Tuning a nanobody against a nuclear transport factor 2 family protein

The target was a nuclear transport factor 2 family protein from Actinomycetota, possibly a single domain of a longer chain. Its site spanned helices, strands and loops, with hydrophobic side chains set among polar and charged ones.

Target sequence: MTTITTAAPDVSSLVQGIEGRDGRAVAAWYAPDATLTVVDRNHPPSQPQVFTGTAQIAALLTDVCSREMTHEVRDLVVTPDRLAFTEHCTYADGTKVLCGTVATLSHGLITQQTALQVWDE

Starting nanobody sequence: QVQLQESGGGLVQAGGSLRLSCAASGSISSFNAMGWYRQAPGKEREFVAAILRRGSTNYADSVKGRFTISRDNAKNTVYLQMNSLKPEDTAVYYCAVILGLYSGGEYWGQGTQVTVSS

Folding the sequences together gives this model.
Amino acid sequence: MTTITTAAPDVSSLVQGIEGRDGRAVAAWYAPDATLTVVDRNHPPSQPQVFTGTAQIAALLTDVCSREMTHEVRDLVVTPDRLAFTEHCTYADGTKVLCGTVATLSHGLITQQTALQVWDE
Amino acid sequence: QVQLQESGGGLVQAGGSLRLSCAASGSISSFNAMGWYRQAPGKEREFVAAILRRGSTNYADSVKGRFTISRDNAKNTVYLQMNSLKPEDTAVYYCAVILGLYSGGEYWGQGTQVTVSS
């Protein structure tokens, strides 16, 4: 069935993938030429870190999901062409990471994402 | 920036041991973990072991019980003691600094080759 929809997509499988540390499930949400741009204290806005394409993004997500951490998705907002949420993550030693994400959706897939992250010292 | 230098790789018979070292220098302000990754020919780089900021360790399932990671905080050096080595442990081993959630490859060493013969 071919349907054009203006409704916000159901992102429950993305959230489940993140919280369940399923890197393959999360990577499936990215378009083939998607970009994931990371800005943090070591990658300021003038020198961000950029992951381009499914190979680089999947490798990153596999690495993140392999770590002994917990991840909780909060503050989820979804529109037909935008996705935003926070990730509240904790390393096994109690050290916390907070990541804020804003992304563009096209045809139900992430095409561009900016992640802002801060972590405990 | 951060400079990472691995050493201690080499050729060893199956069942043998090696100890890898990674010295970190430069601007190493705030890390969540330091650790080891490895890449065999034709395979993707995979996580091996990490030691977290507060000293706890974690390991990939494939190396648990055989590998031990430790850190000398005074020297910003991490070690990977590899025992009971198997041919499938053959890879280039990379030291890495892990920051936050999303870390890129720019915080990686040049790598040291480990070859395990049967």

Numbering ran sequentially along each chain, without an antibody numbering scheme. All structures and binding changes came from computed predictions of the interface, and none was measured. Each mutant was built on the best design so far, called the baseline, and compared with it. All substitutions were in the binder, mostly in its recognition loops, CDR1, CDR2 and CDR3.

With p.Asn32Met in CDR1, predicted affinity increased. Asparagine had rested against target Tyr91 and Trp119, and methionine kept both while reaching Thr95. A flexible, nonpolar side chain probably suited this aromatic surface better than a short amide. Although binder Gly100 lost a backbone hydrogen bond to target Arg67, this mutant became the baseline.

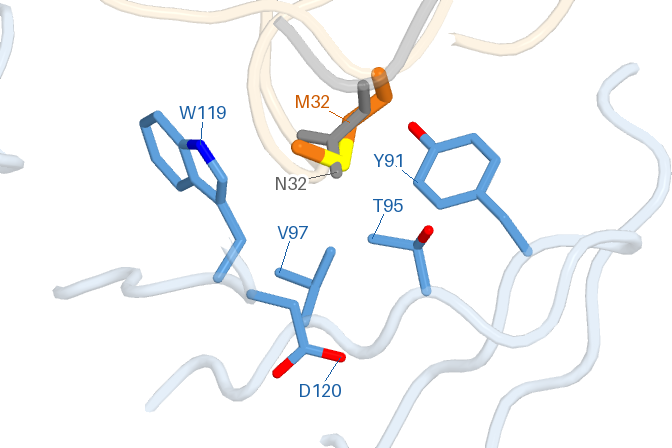
The p.Asn32Met substitution near target Tyr91, Thr95 and Trp119, with the old side chain gray, the new one orange and target residues blue. These views use one predicted model apiece and draw its polar contacts as dashes; a bond that most other predictions lack is treated as absent in the text.

The CDR3 substitution p.Leu101Phe scored far below the baseline. Leucine had nestled among target Val64, Met69 and Cys89, with backbone hydrogen bonds to Arg67 and Gln117. The mutant could not be placed reliably, so its contacts offered no explanation, though the ring may have been too bulky for this binding arrangement.

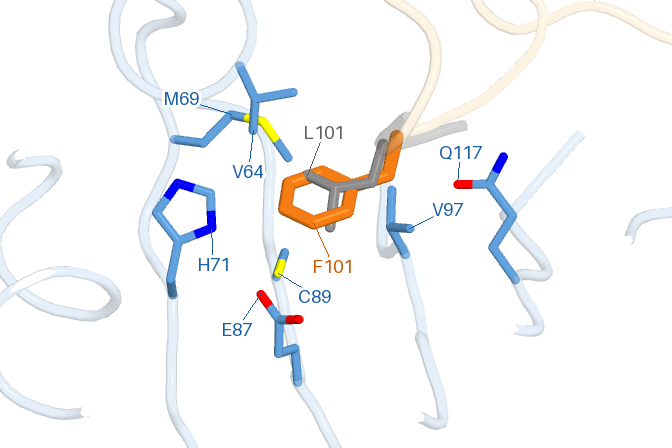
The p.Leu101Phe substitution among target Val64, Met69, His71 and Cys89.

One position earlier, p.Gly100Asp made predicted binding much weaker. Glycine had hydrogen bonded through its backbone to target Tyr91, and the mutant had no dependable binding arrangement. Glycine fits tight spaces and unusual backbone angles, and a charged side chain may have been incompatible with either.

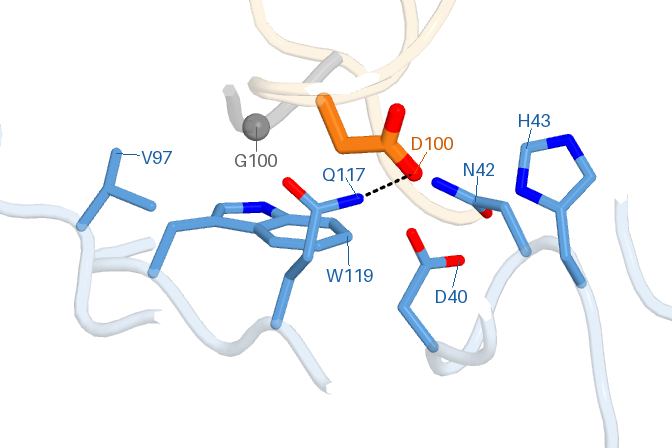
The p.Gly100Asp substitution near target Asp40, Asn42, His43 and Trp119.

Together, p.Leu52Ile and p.Arg54Ser in CDR2 were predicted to be very harmful. Leucine had lain against target Tyr91, Ala92 and Asp93, while arginine had hydrogen bonded to Asp93. Branching one side chain near the backbone and shortening the other might have loosened this hold, but the mutant's placement was uncertain and neither could be blamed alone.

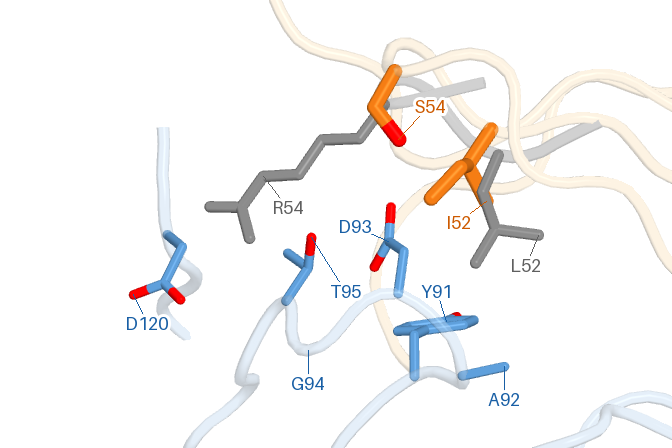
The p.Leu52Ile and p.Arg54Ser mutant laid onto the earlier design's pose, near target Tyr91, Ala92 and Asp93.

With p.Gly104Asp in CDR3, the modelled interface deteriorated. Glycine's backbone hydrogen bond to target Gln49 disappeared, and aspartate only grazed its surroundings, including target Phe51, Leu60, Asp63 and Arg67. A carboxylate without a firm partner probably cost more than the contacts gained elsewhere in the loop repaid.

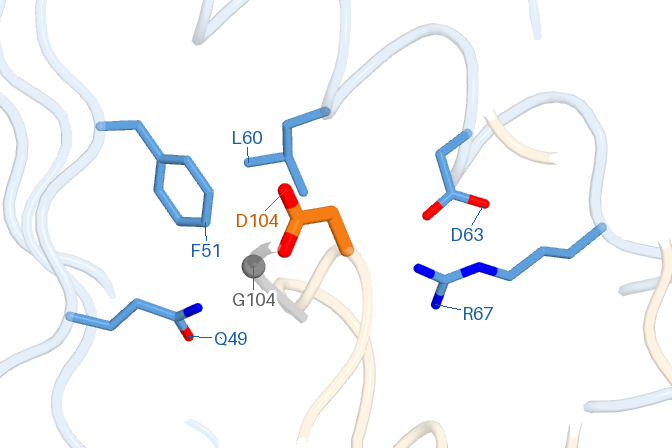
The p.Gly104Asp substitution near target Gln49, Phe51, Leu60, Asp63 and Arg67.

Predicted affinity decreased with p.Leu99Arg, also in CDR3. Arginine kept leucine's contact with target Trp119 and added a hydrogen bond to Asn42. However, binder Tyr102 lost touch with target Val64, and binder Gly104 with target Gln49, suggesting that the new bond came at the expense of the loop's fit.

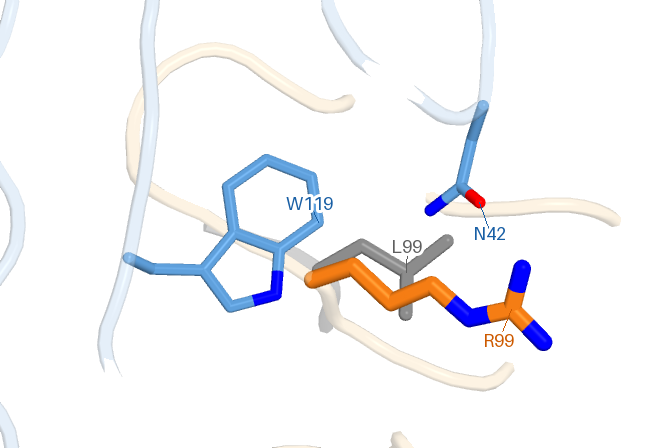
The p.Leu99Arg substitution beside target Asn42 and Trp119.

A mutant combining p.Ala33Ser in CDR1 with p.Leu52Arg in CDR2 scored far above the baseline. Alanine had made no lasting contact, whereas serine hydrogen bonded to target Asp93. Arginine left leucine's place beside target Tyr91, Ala92 and Asp93, hydrogen bonding to Thr95 and lying against Asp120 and Glu121. A hydroxyl and a positive charge plausibly suited this acidic stretch, though their shares could not be separated. The whole binder shifted, bringing its framework Phe47 against target Ala92 and Asp93 and breaking the bond from its Tyr37 to target Asp63. Both substitutions were carried forward.

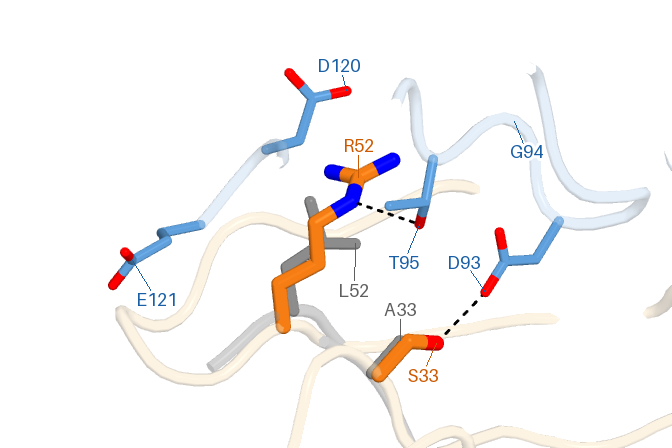
The p.Ala33Ser and p.Leu52Arg substitutions near target Asp93, Thr95, Asp120 and Glu121, with the old binder laid onto the new pose.

Back in CDR1, p.Met32Ile sharply decreased predicted affinity. Methionine had by now spanned target Tyr91, Thr95, Val97 and Trp119, but isoleucine reached only Trp119. Hydrophobicity alone was apparently insufficient when the side chain was shorter and branched.

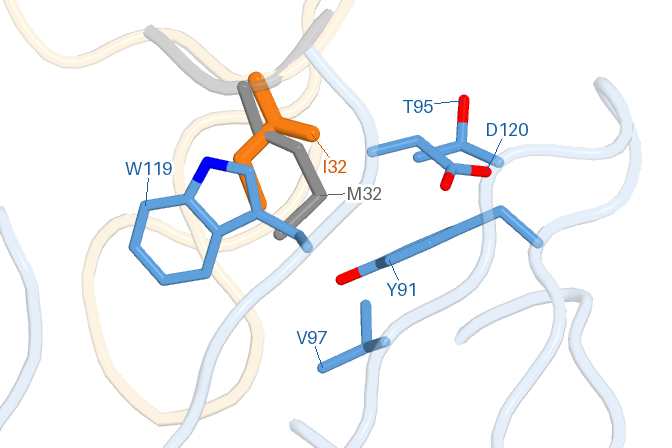
The p.Met32Ile substitution near target Tyr91, Thr95, Val97 and Trp119.

In CDR3, p.Leu99Val was predicted to be harmful. Both residues made the same backbone hydrogen bond to target Asn42, so direct contacts did not explain the result. Binder Tyr102 lost contact with target Leu36, hinting that leucine, as in the comparison with arginine, better supported the loop's shape.

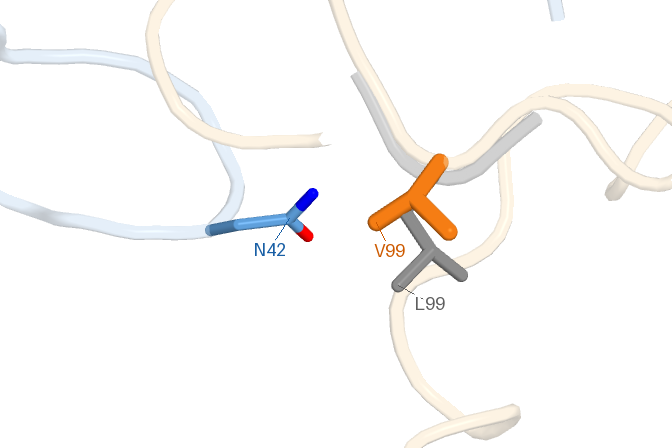
The p.Leu99Val substitution beside target Asn42.

Further along CDR3, p.Ser103Asn gave much weaker predicted binding. Serine had hydrogen bonded to target Asp40 and His43, while asparagine kept only the His43 bond. Backbone bonds from binder Leu99 and Gly100 also vanished, so the larger amide may have displaced the loop.

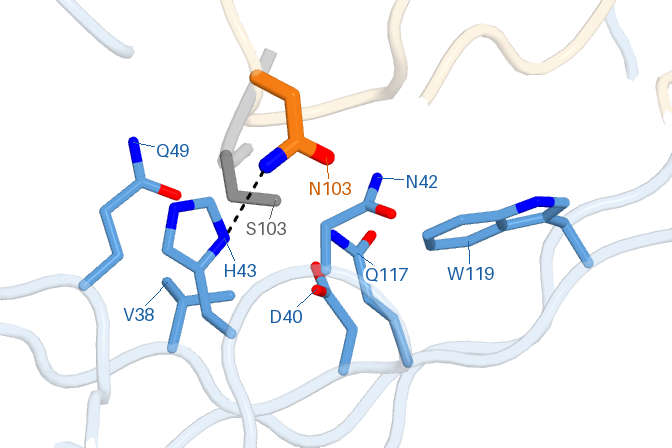
The p.Ser103Asn substitution near target Asp40, Asn42, His43 and Gln49.

The CDR1 mutant p.Ser30Ala scored below the baseline. Serine had only brushed target Asn42, and alanine sat against it more closely, so the contacts gave no clear reason. A hydroxyl may simply have suited this polar neighbour better than a methyl group.

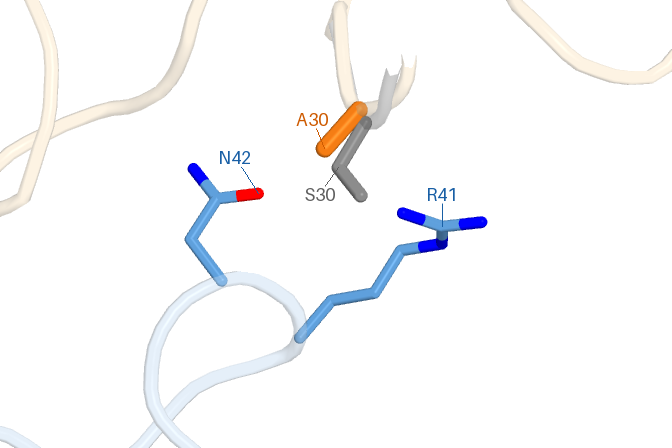
The p.Ser30Ala substitution near target Arg41 and Asn42.

When p.Leu101Phe was introduced into the current baseline, the modelled interface improved. Leucine had touched target Met69, Tyr91, Val97 and Gln117. Phenylalanine gave up Tyr91 but added target Val64, His71, Cys89 and Trp119, keeping the backbone bond to Arg67. The ring seemed to fill this largely hydrophobic pocket more completely. The same substitution had failed before binder Ser33 and Arg52 arrived, so the shift that accompanied them may have made room. This mutant became the baseline.

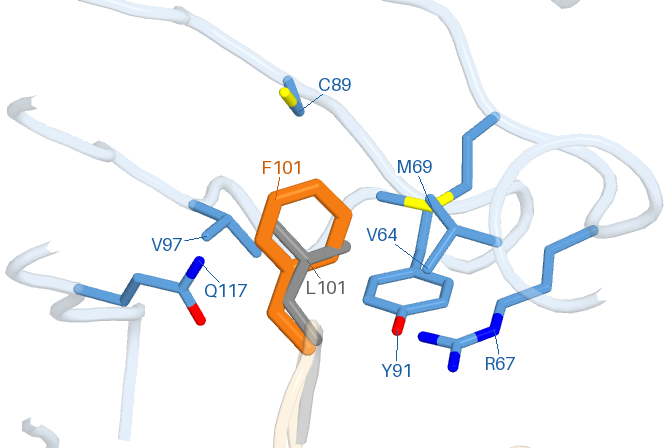
The p.Leu101Phe substitution among target Val64, Met69, Cys89, Val97 and Gln117.

Pairing p.Arg52Leu in CDR2 with p.Gly100Ser in CDR3 greatly decreased predicted affinity. Leucine stayed beside target Asp120 and Glu121 but offered neither arginine's charge nor its hydrogen bond to Thr95. Serine bonded to target Asn42 and touched Trp119, but glycine's backbone bond to Tyr91 was lost. Either change could have driven the decline.

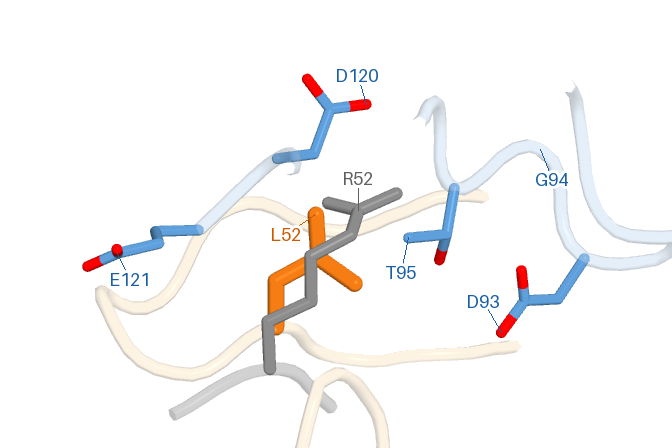
The p.Arg52Leu substitution near target Thr95, Asp120 and Glu121.

After p.Gly105Asp in CDR3, predicted binding was weaker. Glycine had made only glancing contact with target Asp63 and Arg67. Aspartate put its negative charge close to that of target Asp63, making repulsion the likely cause.

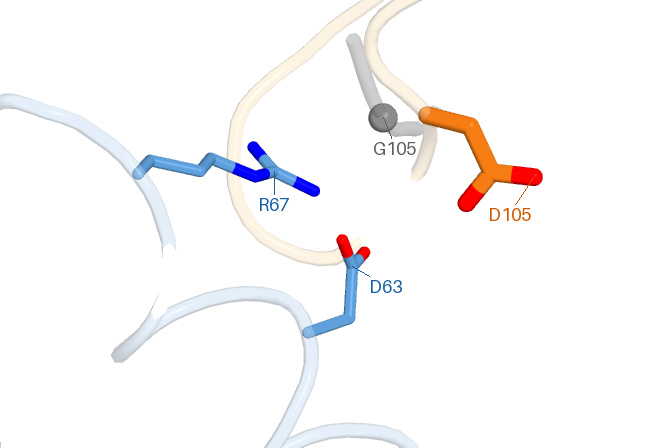
The p.Gly105Asp substitution near target Asp63 and Arg67.

The combined reversions p.Arg52Leu and p.Phe101Leu were predicted to be very harmful. Position 52 again lost its bond to target Thr95, while leucine at 101 retained target Met69, Val97 and the Arg67 backbone bond but left the rest of the pocket untouched. Losses in both CDR2 and CDR3 probably contributed.

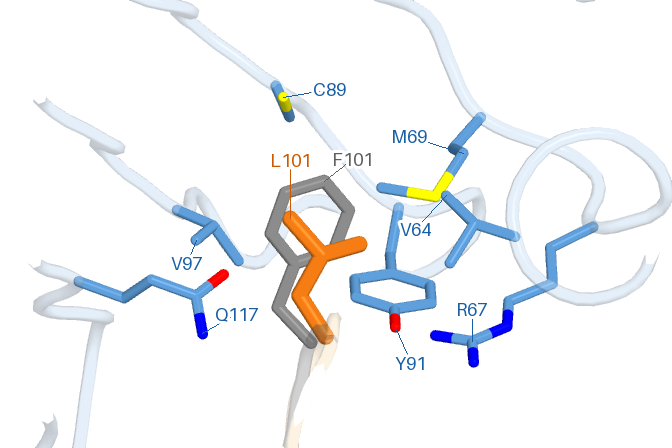
The p.Phe101Leu substitution among target Val64, Met69, Cys89 and Val97.

With p.Met32Asn and p.Phe101Leu together, the modelled interface deteriorated sharply. Asparagine kept target Trp119 and bonded to the backbone of Asp120, but lost Tyr91 and Thr95. Leucine no longer reached target His71 or Trp119. New polar contacts, including a salt bridge from binder Arg52 to target Asp120, apparently could not replace the lost packing.

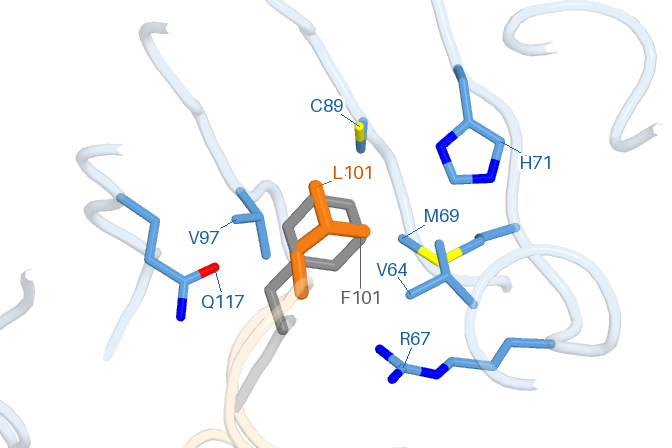
The p.Phe101Leu substitution among target Val64, Met69, His71, Cys89 and Val97.

In CDR2, p.Ala50Gly was predicted to be harmless, with no clear gain either. Removing the methyl group ended a contact with target Asp93, while binder Arg54 gained a salt bridge to target Glu121. The changes may have offset each other, or both mattered little. The baseline kept alanine.

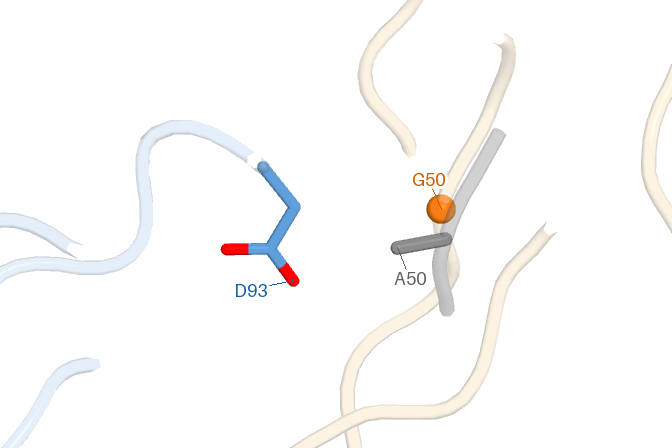
The p.Ala50Gly substitution beside target Asp93.

The CDR3 pair p.Ile98Pro and p.Tyr102Arg scored far below the baseline. Isoleucine had leaned on target Tyr91, and tyrosine had sat among target Leu36, Val38, Leu60 and Val64, with a backbone bond to Gln117. No trustworthy complex emerged. Proline could have distorted the loop, and arginine could have forced a charge into hydrophobic surroundings, but neither was tested alone.

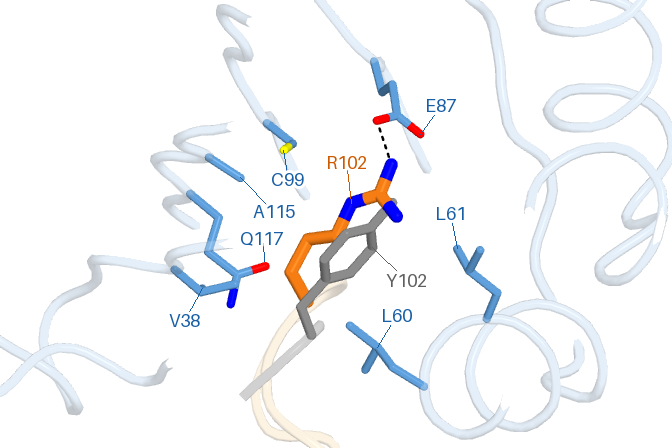
The p.Tyr102Arg substitution near target Val38, Leu60, Glu87 and Gln117.

For p.Met32Phe in CDR1, predicted affinity decreased greatly. The ring kept methionine's contacts with target Tyr91, Thr95 and Trp119 and added Val97. Yet binder Phe101 lost target Trp119, binder Arg52 lost packing against target Thr95, and binder Leu99 lost its bond to target Asn42. The rigid ring may have crowded its neighbours where methionine could bend.

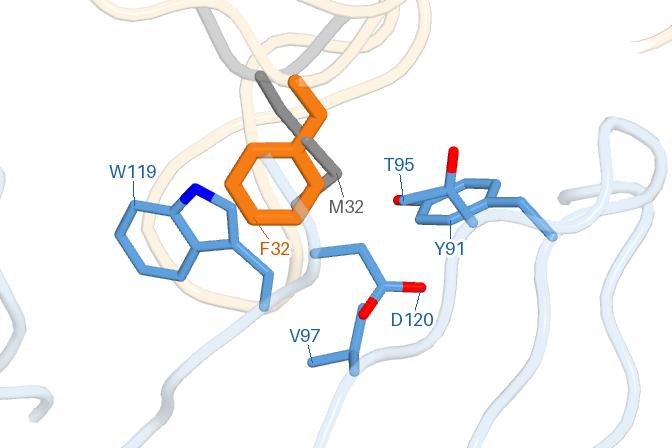
The p.Met32Phe substitution near target Tyr91, Thr95, Val97 and Trp119.

The best design overall carried p.Asn32Met, p.Ala33Ser, p.Leu52Arg and p.Leu101Phe. Its interface was modelled with confidence, and its predicted binding was much stronger than that of the starting nanobody.

Final sequence: QVQLQESGGGLVQAGGSLRLSCAASGSISSFMSMGWYRQAPGKEREFVAAIRRRGSTNYADSVKGRFTISRDNAKNTVYLQMNSLKPEDTAVYYCAVILGFYSGGEYWGQGTQVTVSS

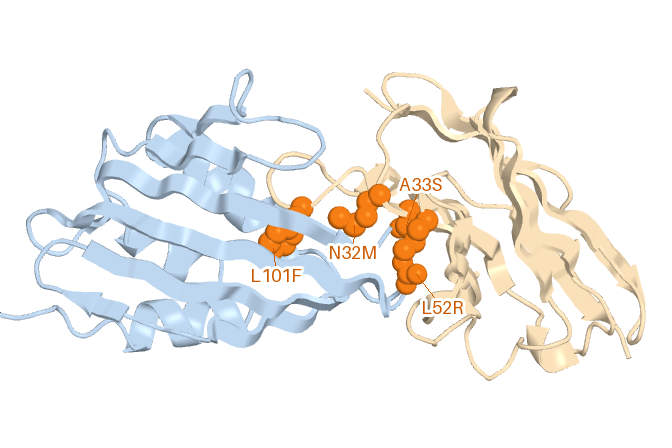
The final complex, with the target pale blue, the binder pale orange and the side chains that differ from the start as orange spheres.

The predictions favored a binder with an aromatic core in CDR3. Its Phe101 filled the pocket around target Val64, Met69, Cys89 and Val97, though it helped only with binder Ser33 and Arg52 present, and its Tyr102 covered target Leu36, Val38 and Leu60. Binder position 32 did best with flexible, unbranched methionine against target Tyr91, Thr95 and Trp119. Along the target's acidic edge, the favored pairing was a small hydrogen bond donor at binder position 33, facing Asp93, and arginine at 52, reaching Thr95, Asp120 and Glu121.

Around this core, the predictions favored keeping the binder's Leu99, its glycines at 100, 104 and 105, and its serines at 30 and 103, which hydrogen bonded to target Asp40, Asn42 and His43. Binder position 50 tolerated alanine or glycine. The changes to avoid were aspartate in place of those CDR3 glycines, a short or rigid side chain at 32, and new contacts that came at the cost of neighbouring ones.